# A minibinder on the strands of a single-stranded DNA-binding protein

The starting design is an 85-residue minibinder that lays its helix and part of its sheet against single-stranded DNA-binding protein 1 from Clostridium acetobutylicum.

Target sequence: MNKILLIGRMTKNPSIKQIETTGNNRCNFTIAVNRRVRNTNGENEADFIPVTVWGKTAENVARYMKKGYLVGVSGRLQVRTYQDVDGNRKYITEVVGEEVQFLETKKEAV

Starting design: GLFTEEQIGSVRMILQVYPAKNGTWTVELRFIATDPHGEETEIAAFIRQPTKKAAKKLAKAVRKWIKKVAKKMAAELAEEAAALQ

Backbone model:
Amino acid sequence: MNKILLIGRMTKNPSIKQIETTGNNRCNFTIAVNRRVRNTNGENEADFIPVTVWGKTAENVARYMKKGYLVGVSGRLQVRTYQDVDGNRKYITEVVGEEVQFLETKKEAV
Amino acid sequence: GLFTEEQIGSVRMILQVYPAKNGTWTVELRFIATDPHGEETEIAAFIRQPTKKAAKKLAKAVRKWIKKVAKKMAAELAEEAAALQ
């Protein structure tokens, strides 16, 4: 089983691109996920988690999600490989979202 | 108080809403995994809300989400079990 569950706030309005070769939509966004402990300044630390979503999910995220929204993300880890200009194999680990659920707006949390 | 609970195999998902300091409220989502020997491991997410009403509204949205997650995870586990036969 490969499953990721995240709850966090959108850091920016999401961006969407259509992939010309396939016609598929891709949306990239980052969520801020609070850690359980505060730093020495009394503030919570956060992890900034990049998420990629595809197709209909990408369209829905781009249409309906905004900076500051609290969202639930379910998905998986995906590892991509490529060769750099020197022929070295490189690995990129990314979160691929399968579902993005609106939870609340920033205004409602105040 | 208990808001909802879901069970997926050996994993329980528990959603609670309760008062916190300074008149605020907490929405807590717990995941409790039980191993074959009966030992439990727990992780949790905590979301502070300014009022009881706001906490309940958020809890309703989280409940909708965890029910979808639970249903999808159950289907995935069944597919994995079938593939091993």

Binder W65 covers target L5, I7, G72, V73 and Q101, while binder L58, A61 and V62 gather around target L103. Further along the helix, binder K68, K72 and E76 form salt bridges with target E99, E98 and K3, respectively.

All structures and outcomes here are computed predictions, not measurements. Each trial makes substitutions in the parent sequence, the best binder so far, and is compared with it.

## 1. Position 68

With K to R at position 68, the modelled interface improves. Arginine keeps lysine's salt bridge to target E99 and hydrogen bond to Q101, and its broader charged group may serve both partners more easily. Binder I43 and A45 also gain contact with target L5 and I7. R68 is carried forward.

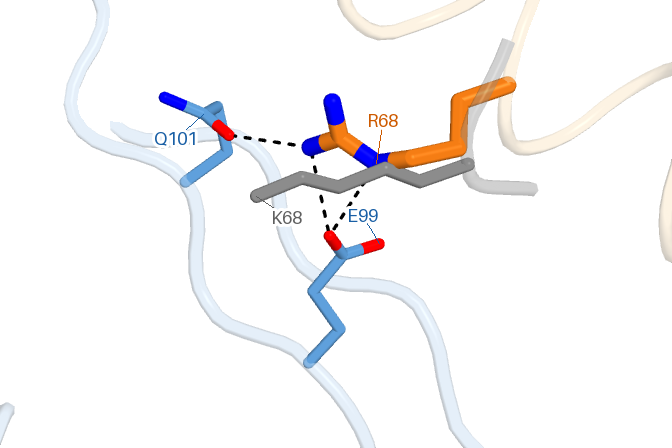
K to R at position 68, with the old side chain gray, the new one orange, and target E99 and Q101 blue. The close-ups each come from a single predicted structure, whose polar contacts are dashed; the description keeps to bonds found in a majority of the models.

## 2. Position 65

The substitution W to F at position 65 makes the modelled interface deteriorate. Tryptophan spans the target surface from L5 and I7 to L103, whereas the variant cannot be placed with confidence. The larger ring seems necessary in this setting, and it stays.

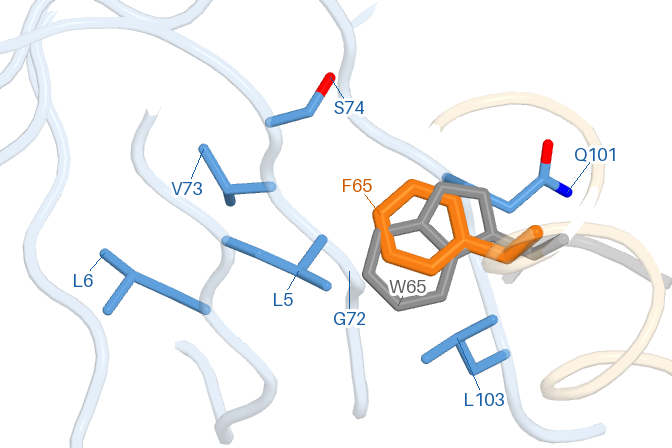
W to F at position 65, beside target L5, G72, V73, Q101 and L103.

## 3. Positions 45, 61 and 65

This trial combines A to H at position 45, A to R at position 61 and W to F at position 65, and the modelled interface deteriorates. In a shifted pose, binder H45 and R61 hydrogen-bond to the target backbone at I7 and L103. Binder F65, however, lacks tryptophan's contacts with those two residues. None of the three is kept.

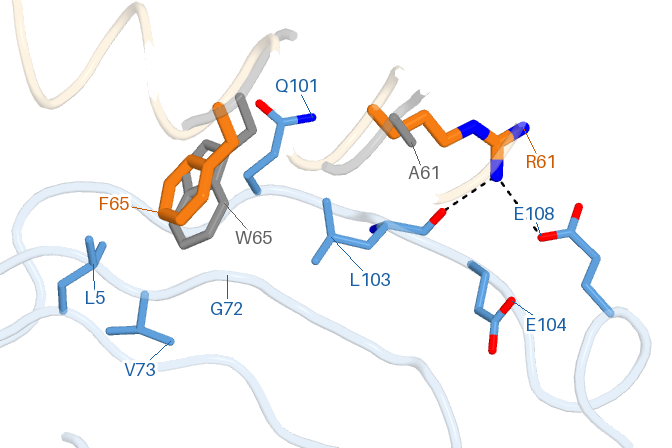
W to F at position 65 and A to R at position 61, with target L5, Q101, L103 and E108.

## 4. Positions 45 and 61

Pairing A to H at position 45 with A to R at position 61 leaves the modelled interface about level, so the parent sequence stands. The pose shifts, with histidine against target L6 and I7 and arginine reaching target L103 and E108. Comparison with trial 3 points to F65 as the liability there.

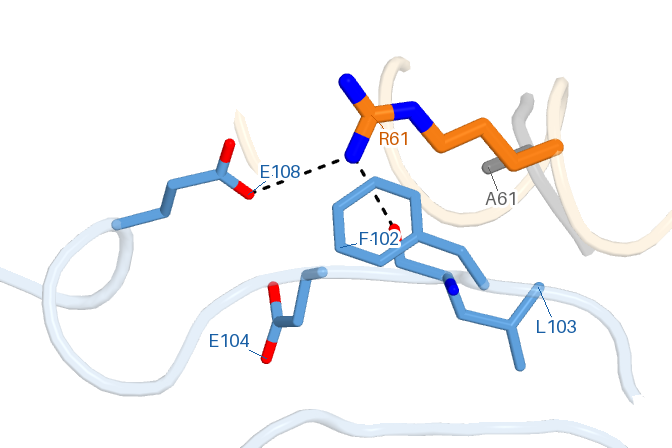
A to R at position 61, near target L103 and E108.

## 5. Position 61

Given A to R at position 61 alone, the modelled interface deteriorates. Alanine only grazes target L103; arginine bonds to its backbone, but the binder shifts and loses strand contacts with target L5, I7 and R36. H45 apparently offsets this cost in trial 4. The substitution is set aside.

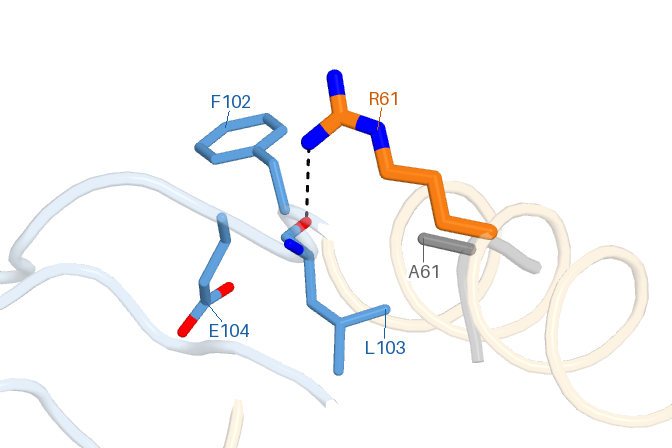
A to R at position 61, with target F102, L103 and E104.

## 6. Position 73

After M to I at position 73, the modelled interface deteriorates, and methionine stays. Both side chains touch target M1 and K3, but binder F31, I43 and A45 lose their packing on target L5 and I7. The local contacts do not explain those distant losses.

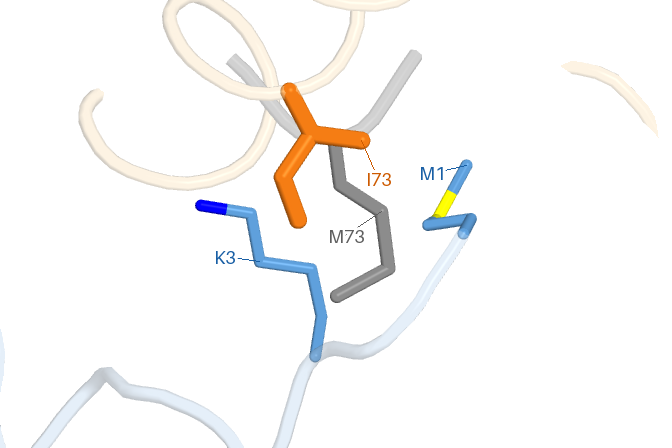
M to I at position 73, beside target M1 and K3.

## 7. Positions 31, 45 and 65

With F to V at position 31, A to H at position 45 and W to F at position 65, the modelled interface improves greatly. Valine largely withdraws from target L5, while histidine hydrogen-bonds to that residue's backbone and rests against L6 and I7. Binder F65 covers target L5, G72, V73 and Q101, and binder V62 now meets target I7.

Since F65 is unfavorable in trials 2 and 3, a smaller residue at position 31 may let it settle differently, although no variant isolates that effect. All three substitutions enter the parent sequence.

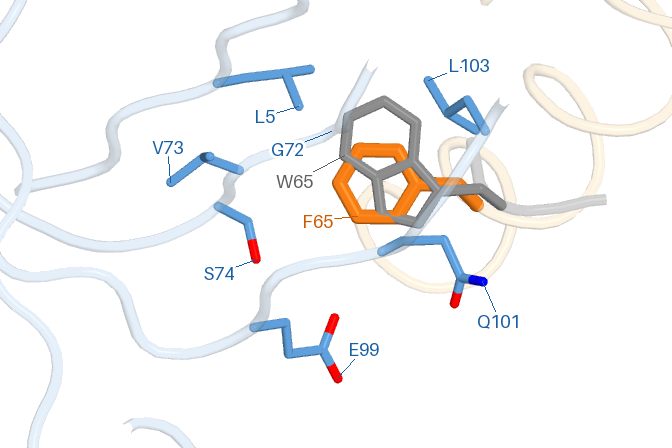
W to F at position 65, over target L5, I7, G72, V73 and Q101.

## 8. Position 50

P to V at position 50 makes the modelled interface deteriorate sharply. Proline, in a binder loop, lies against target A109 and V110, which valine scarcely reaches. Binder H45 also loses its backbone hydrogen bond, suggesting that valine disturbs the adjoining strand. Proline is retained.

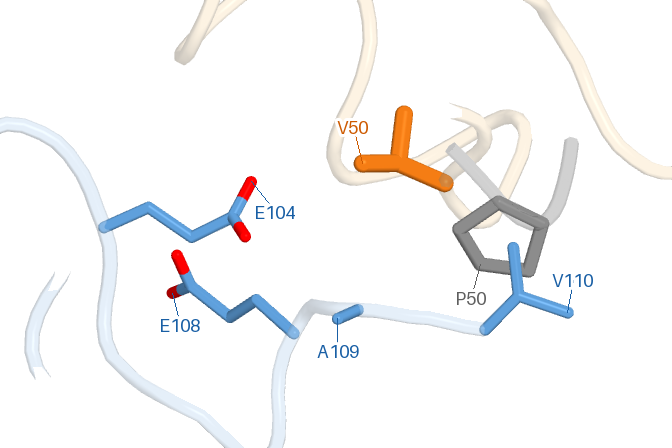
P to V at position 50, near target E104, E108, A109 and V110.

## 9. Position 30

The substitution R to E at position 30 leaves the modelled interface essentially unchanged and is not adopted. A like-charge encounter with target R36 becomes a salt bridge, but pairing with this loop residue may be worth little in competition with water.

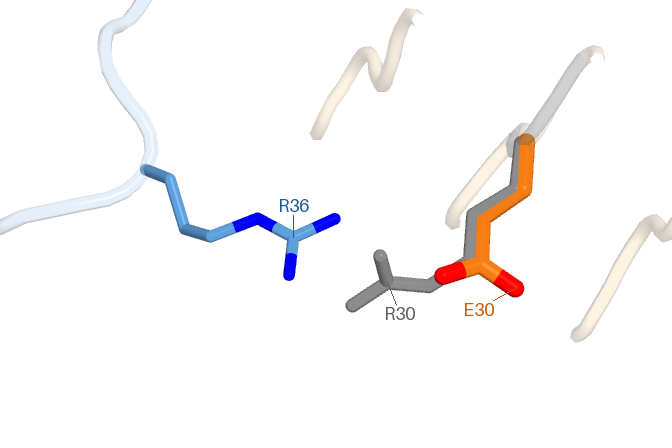
R to E at position 30, facing target R36.

## 10. Positions 61 and 66

When A to R at position 61 accompanies I to A at position 66, the modelled interface improves. Arginine adds packing and a backbone hydrogen bond at target L103. Binder A66 nearly vacates isoleucine's place on target L5, and binder F65 gains target S74.

Reduced bulk may help the helix accommodate the arginine that fares poorly in trial 5, but the parent sequence also differs, so neither substitution earns sole credit. Both are carried forward.

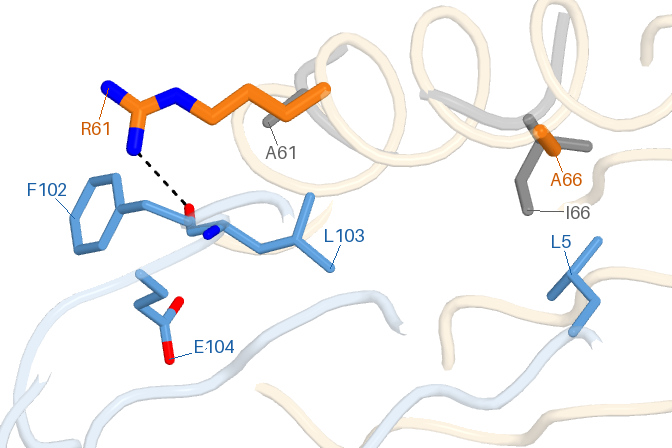
A to R at position 61 and I to A at position 66, with target L5 and L103.

## 11. Positions 29 and 80

Under L to Y at position 29 and E to V at position 80, the modelled interface deteriorates severely. Tyrosine presses on target L5 and I7, which leucine only brushes, while valine gives up glutamate's hydrogen bond to the backbone of target M1. Crowding, the lost bond or both could be responsible. The pair is dropped.

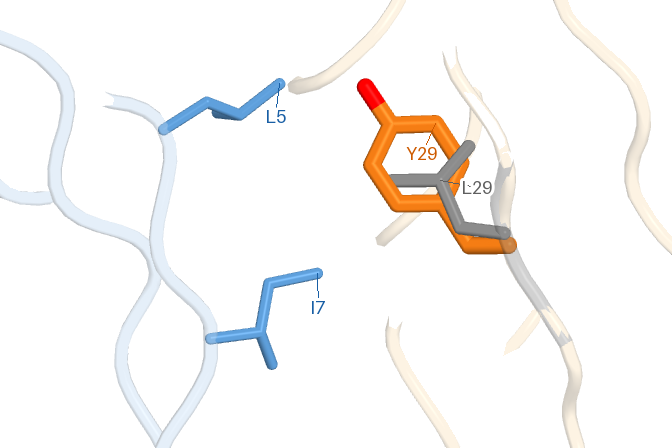
L to Y at position 29, beside target L5 and I7.

## 12. Positions 62, 68 and 76

The substitutions are V to Y at position 62, R to A at position 68 and E to I at position 76; the modelled interface deteriorates greatly. Tyrosine adds contact with target L103, but alanine abandons target E99 and Q101, and isoleucine cannot pair with target K3. Those polar losses are a plausible cause, as is tyrosine's bulk. None is kept.

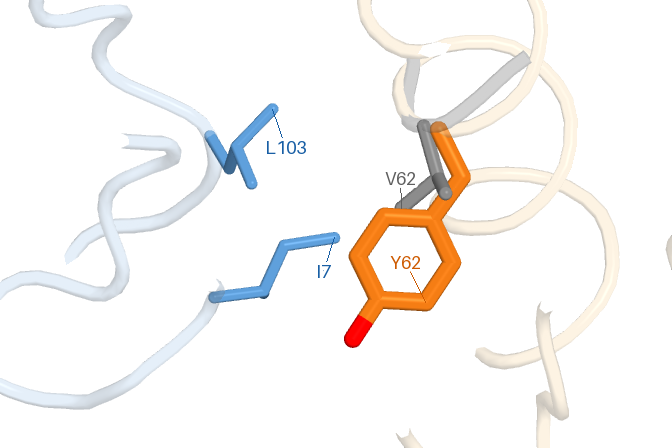
V to Y at position 62, with target I7 and L103.

## 13. Positions 45 and 61

H to S at position 45 with R to K at position 61 causes the modelled interface to deteriorate. Lysine preserves arginine's contacts with target L103. Serine still touches target I7 but loses L6 and the bond to the L5 backbone, making it the likelier cause. The parent sequence stands.

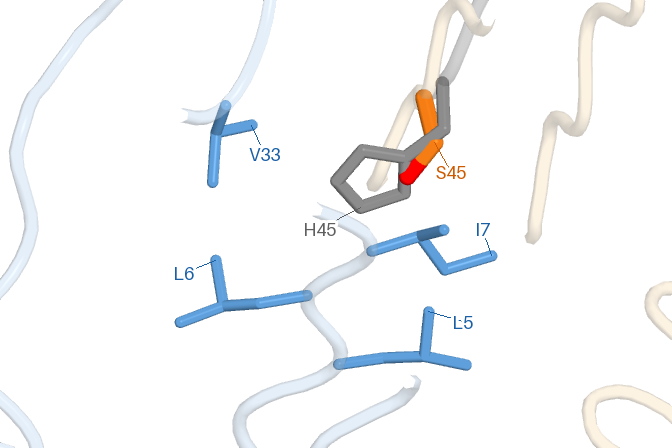
H to S at position 45, near target L5, L6, I7 and V33.

## 14. Position 69

With V to D at position 69, the modelled interface holds about steady. Aspartate trades packing on target L5 for a salt bridge to K3 and a hydrogen bond to S74. Its closeness to target E99, and hydrogen bonds lost by binder R61 and R68, may cancel the gain. Valine stays.

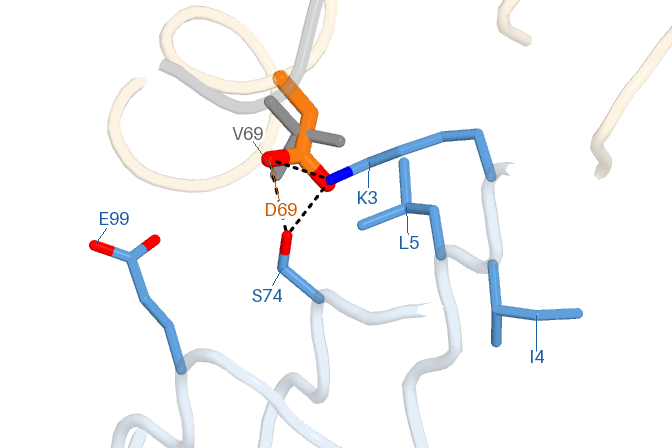
V to D at position 69, among target K3, L5, S74 and E99.

## 15. Position 61

On its own, R to K at position 61 makes little difference to the modelled interface, and arginine remains. Lysine keeps the bond to the backbone of target L103 and adds a salt bridge with E108. This tolerance implicates the serine in trial 13.

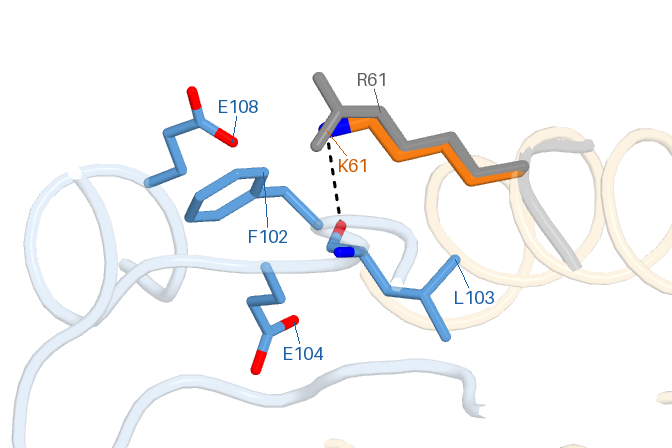
R to K at position 61, with target L103 and E108.

## 16. Positions 48 and 73

R to Y at position 48 and M to Q at position 73 leave the modelled interface much as it is. Tyrosine replaces a like-charge approach to target R38 with packing on N34, R38 and N44, while glutamine keeps methionine's contacts with target M1 and K3. Relieving repulsion again brings no evident reward, and neither is adopted.

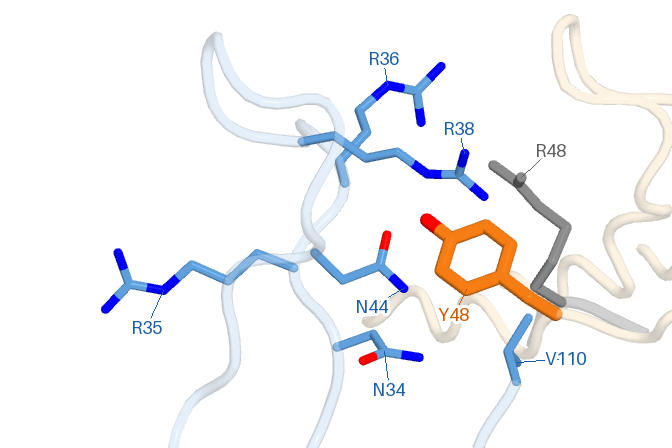
R to Y at position 48, beside target N34, R38 and N44.

## 17. Positions 50 and 61

After P to D at position 50 and R to K at position 61, the modelled interface is comparable, so the parent sequence is retained. Lysine again holds target L103, and aspartate only skims target K107. Unlike in trial 8, proline has no stable target contact to lose, which may explain the tolerance.

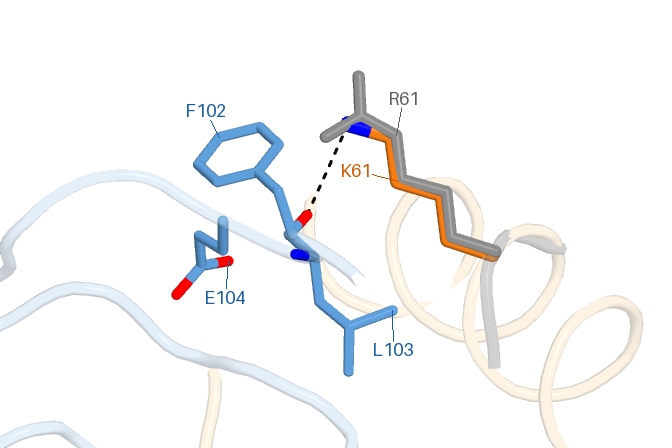
R to K at position 61, near target F102, L103 and E104.

## 18. Positions 21, 45 and 65

With K to Q at position 21, H to I at position 45 and F to L at position 65, the modelled interface deteriorates steeply. Binder position 21 has little contact either way. Isoleucine loses the hydrogen bond to target L5, and leucine no longer reaches target V73, S74 or Q101. Either loss could matter, and the set is rejected.

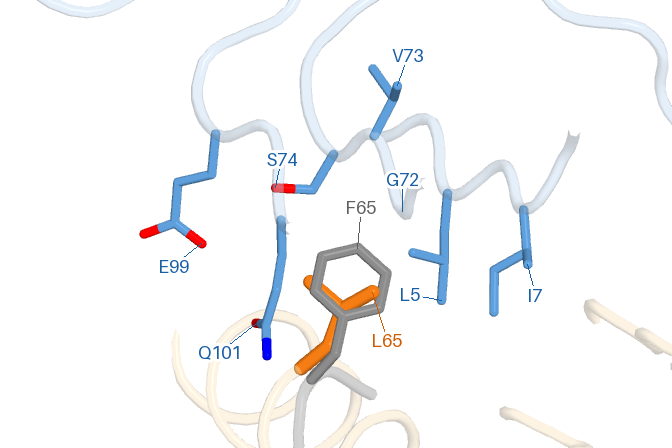
F to L at position 65, over target L5, G72, V73, S74 and Q101.

## The resulting design

The best design is that of trial 10, whose modelled interface is confidently placed and greatly improved over the start. It carries V31, H45, R61, F65, A66 and R68.

Final sequence: GLFTEEQIGSVRMILQVYPAKNGTWTVELRVIATDPHGEETEIAHFIRQPTKKAAKKLAKRVRKFAKRVAKKMAAELAEEAAALQ

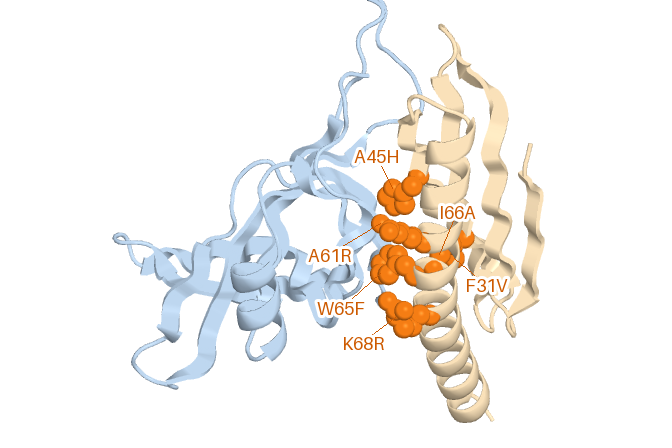
The final complex, with the target pale blue, the binder pale orange and side chains that differ from the start as orange spheres.

## What this target wants

The predictions favor a closely fitted hydrophobic cover over target L5, I7 and L103, built around an aromatic residue at binder position 65. Phenylalanine succeeds alongside V31 and H45, whereas tryptophan does better while F31 remains, so these sizes are best chosen together.

Around that center, they favor polar anchors: histidine at position 45 for the backbone of target L5, and arginine at position 68 for target E99 and Q101. In the final setting, with alanine at position 66, either arginine or lysine at position 61 serves the backbone of target L103. Binder E76 and E80 hold target K3 and M1, though neither is tested alone.

The predictions argue against serine at position 45, valine at position 50, isoleucine at position 73, and combinations that add tyrosine at position 29 or 62 while removing polar anchors. Easing charge repulsion at target R36 and R38 offers little predicted benefit.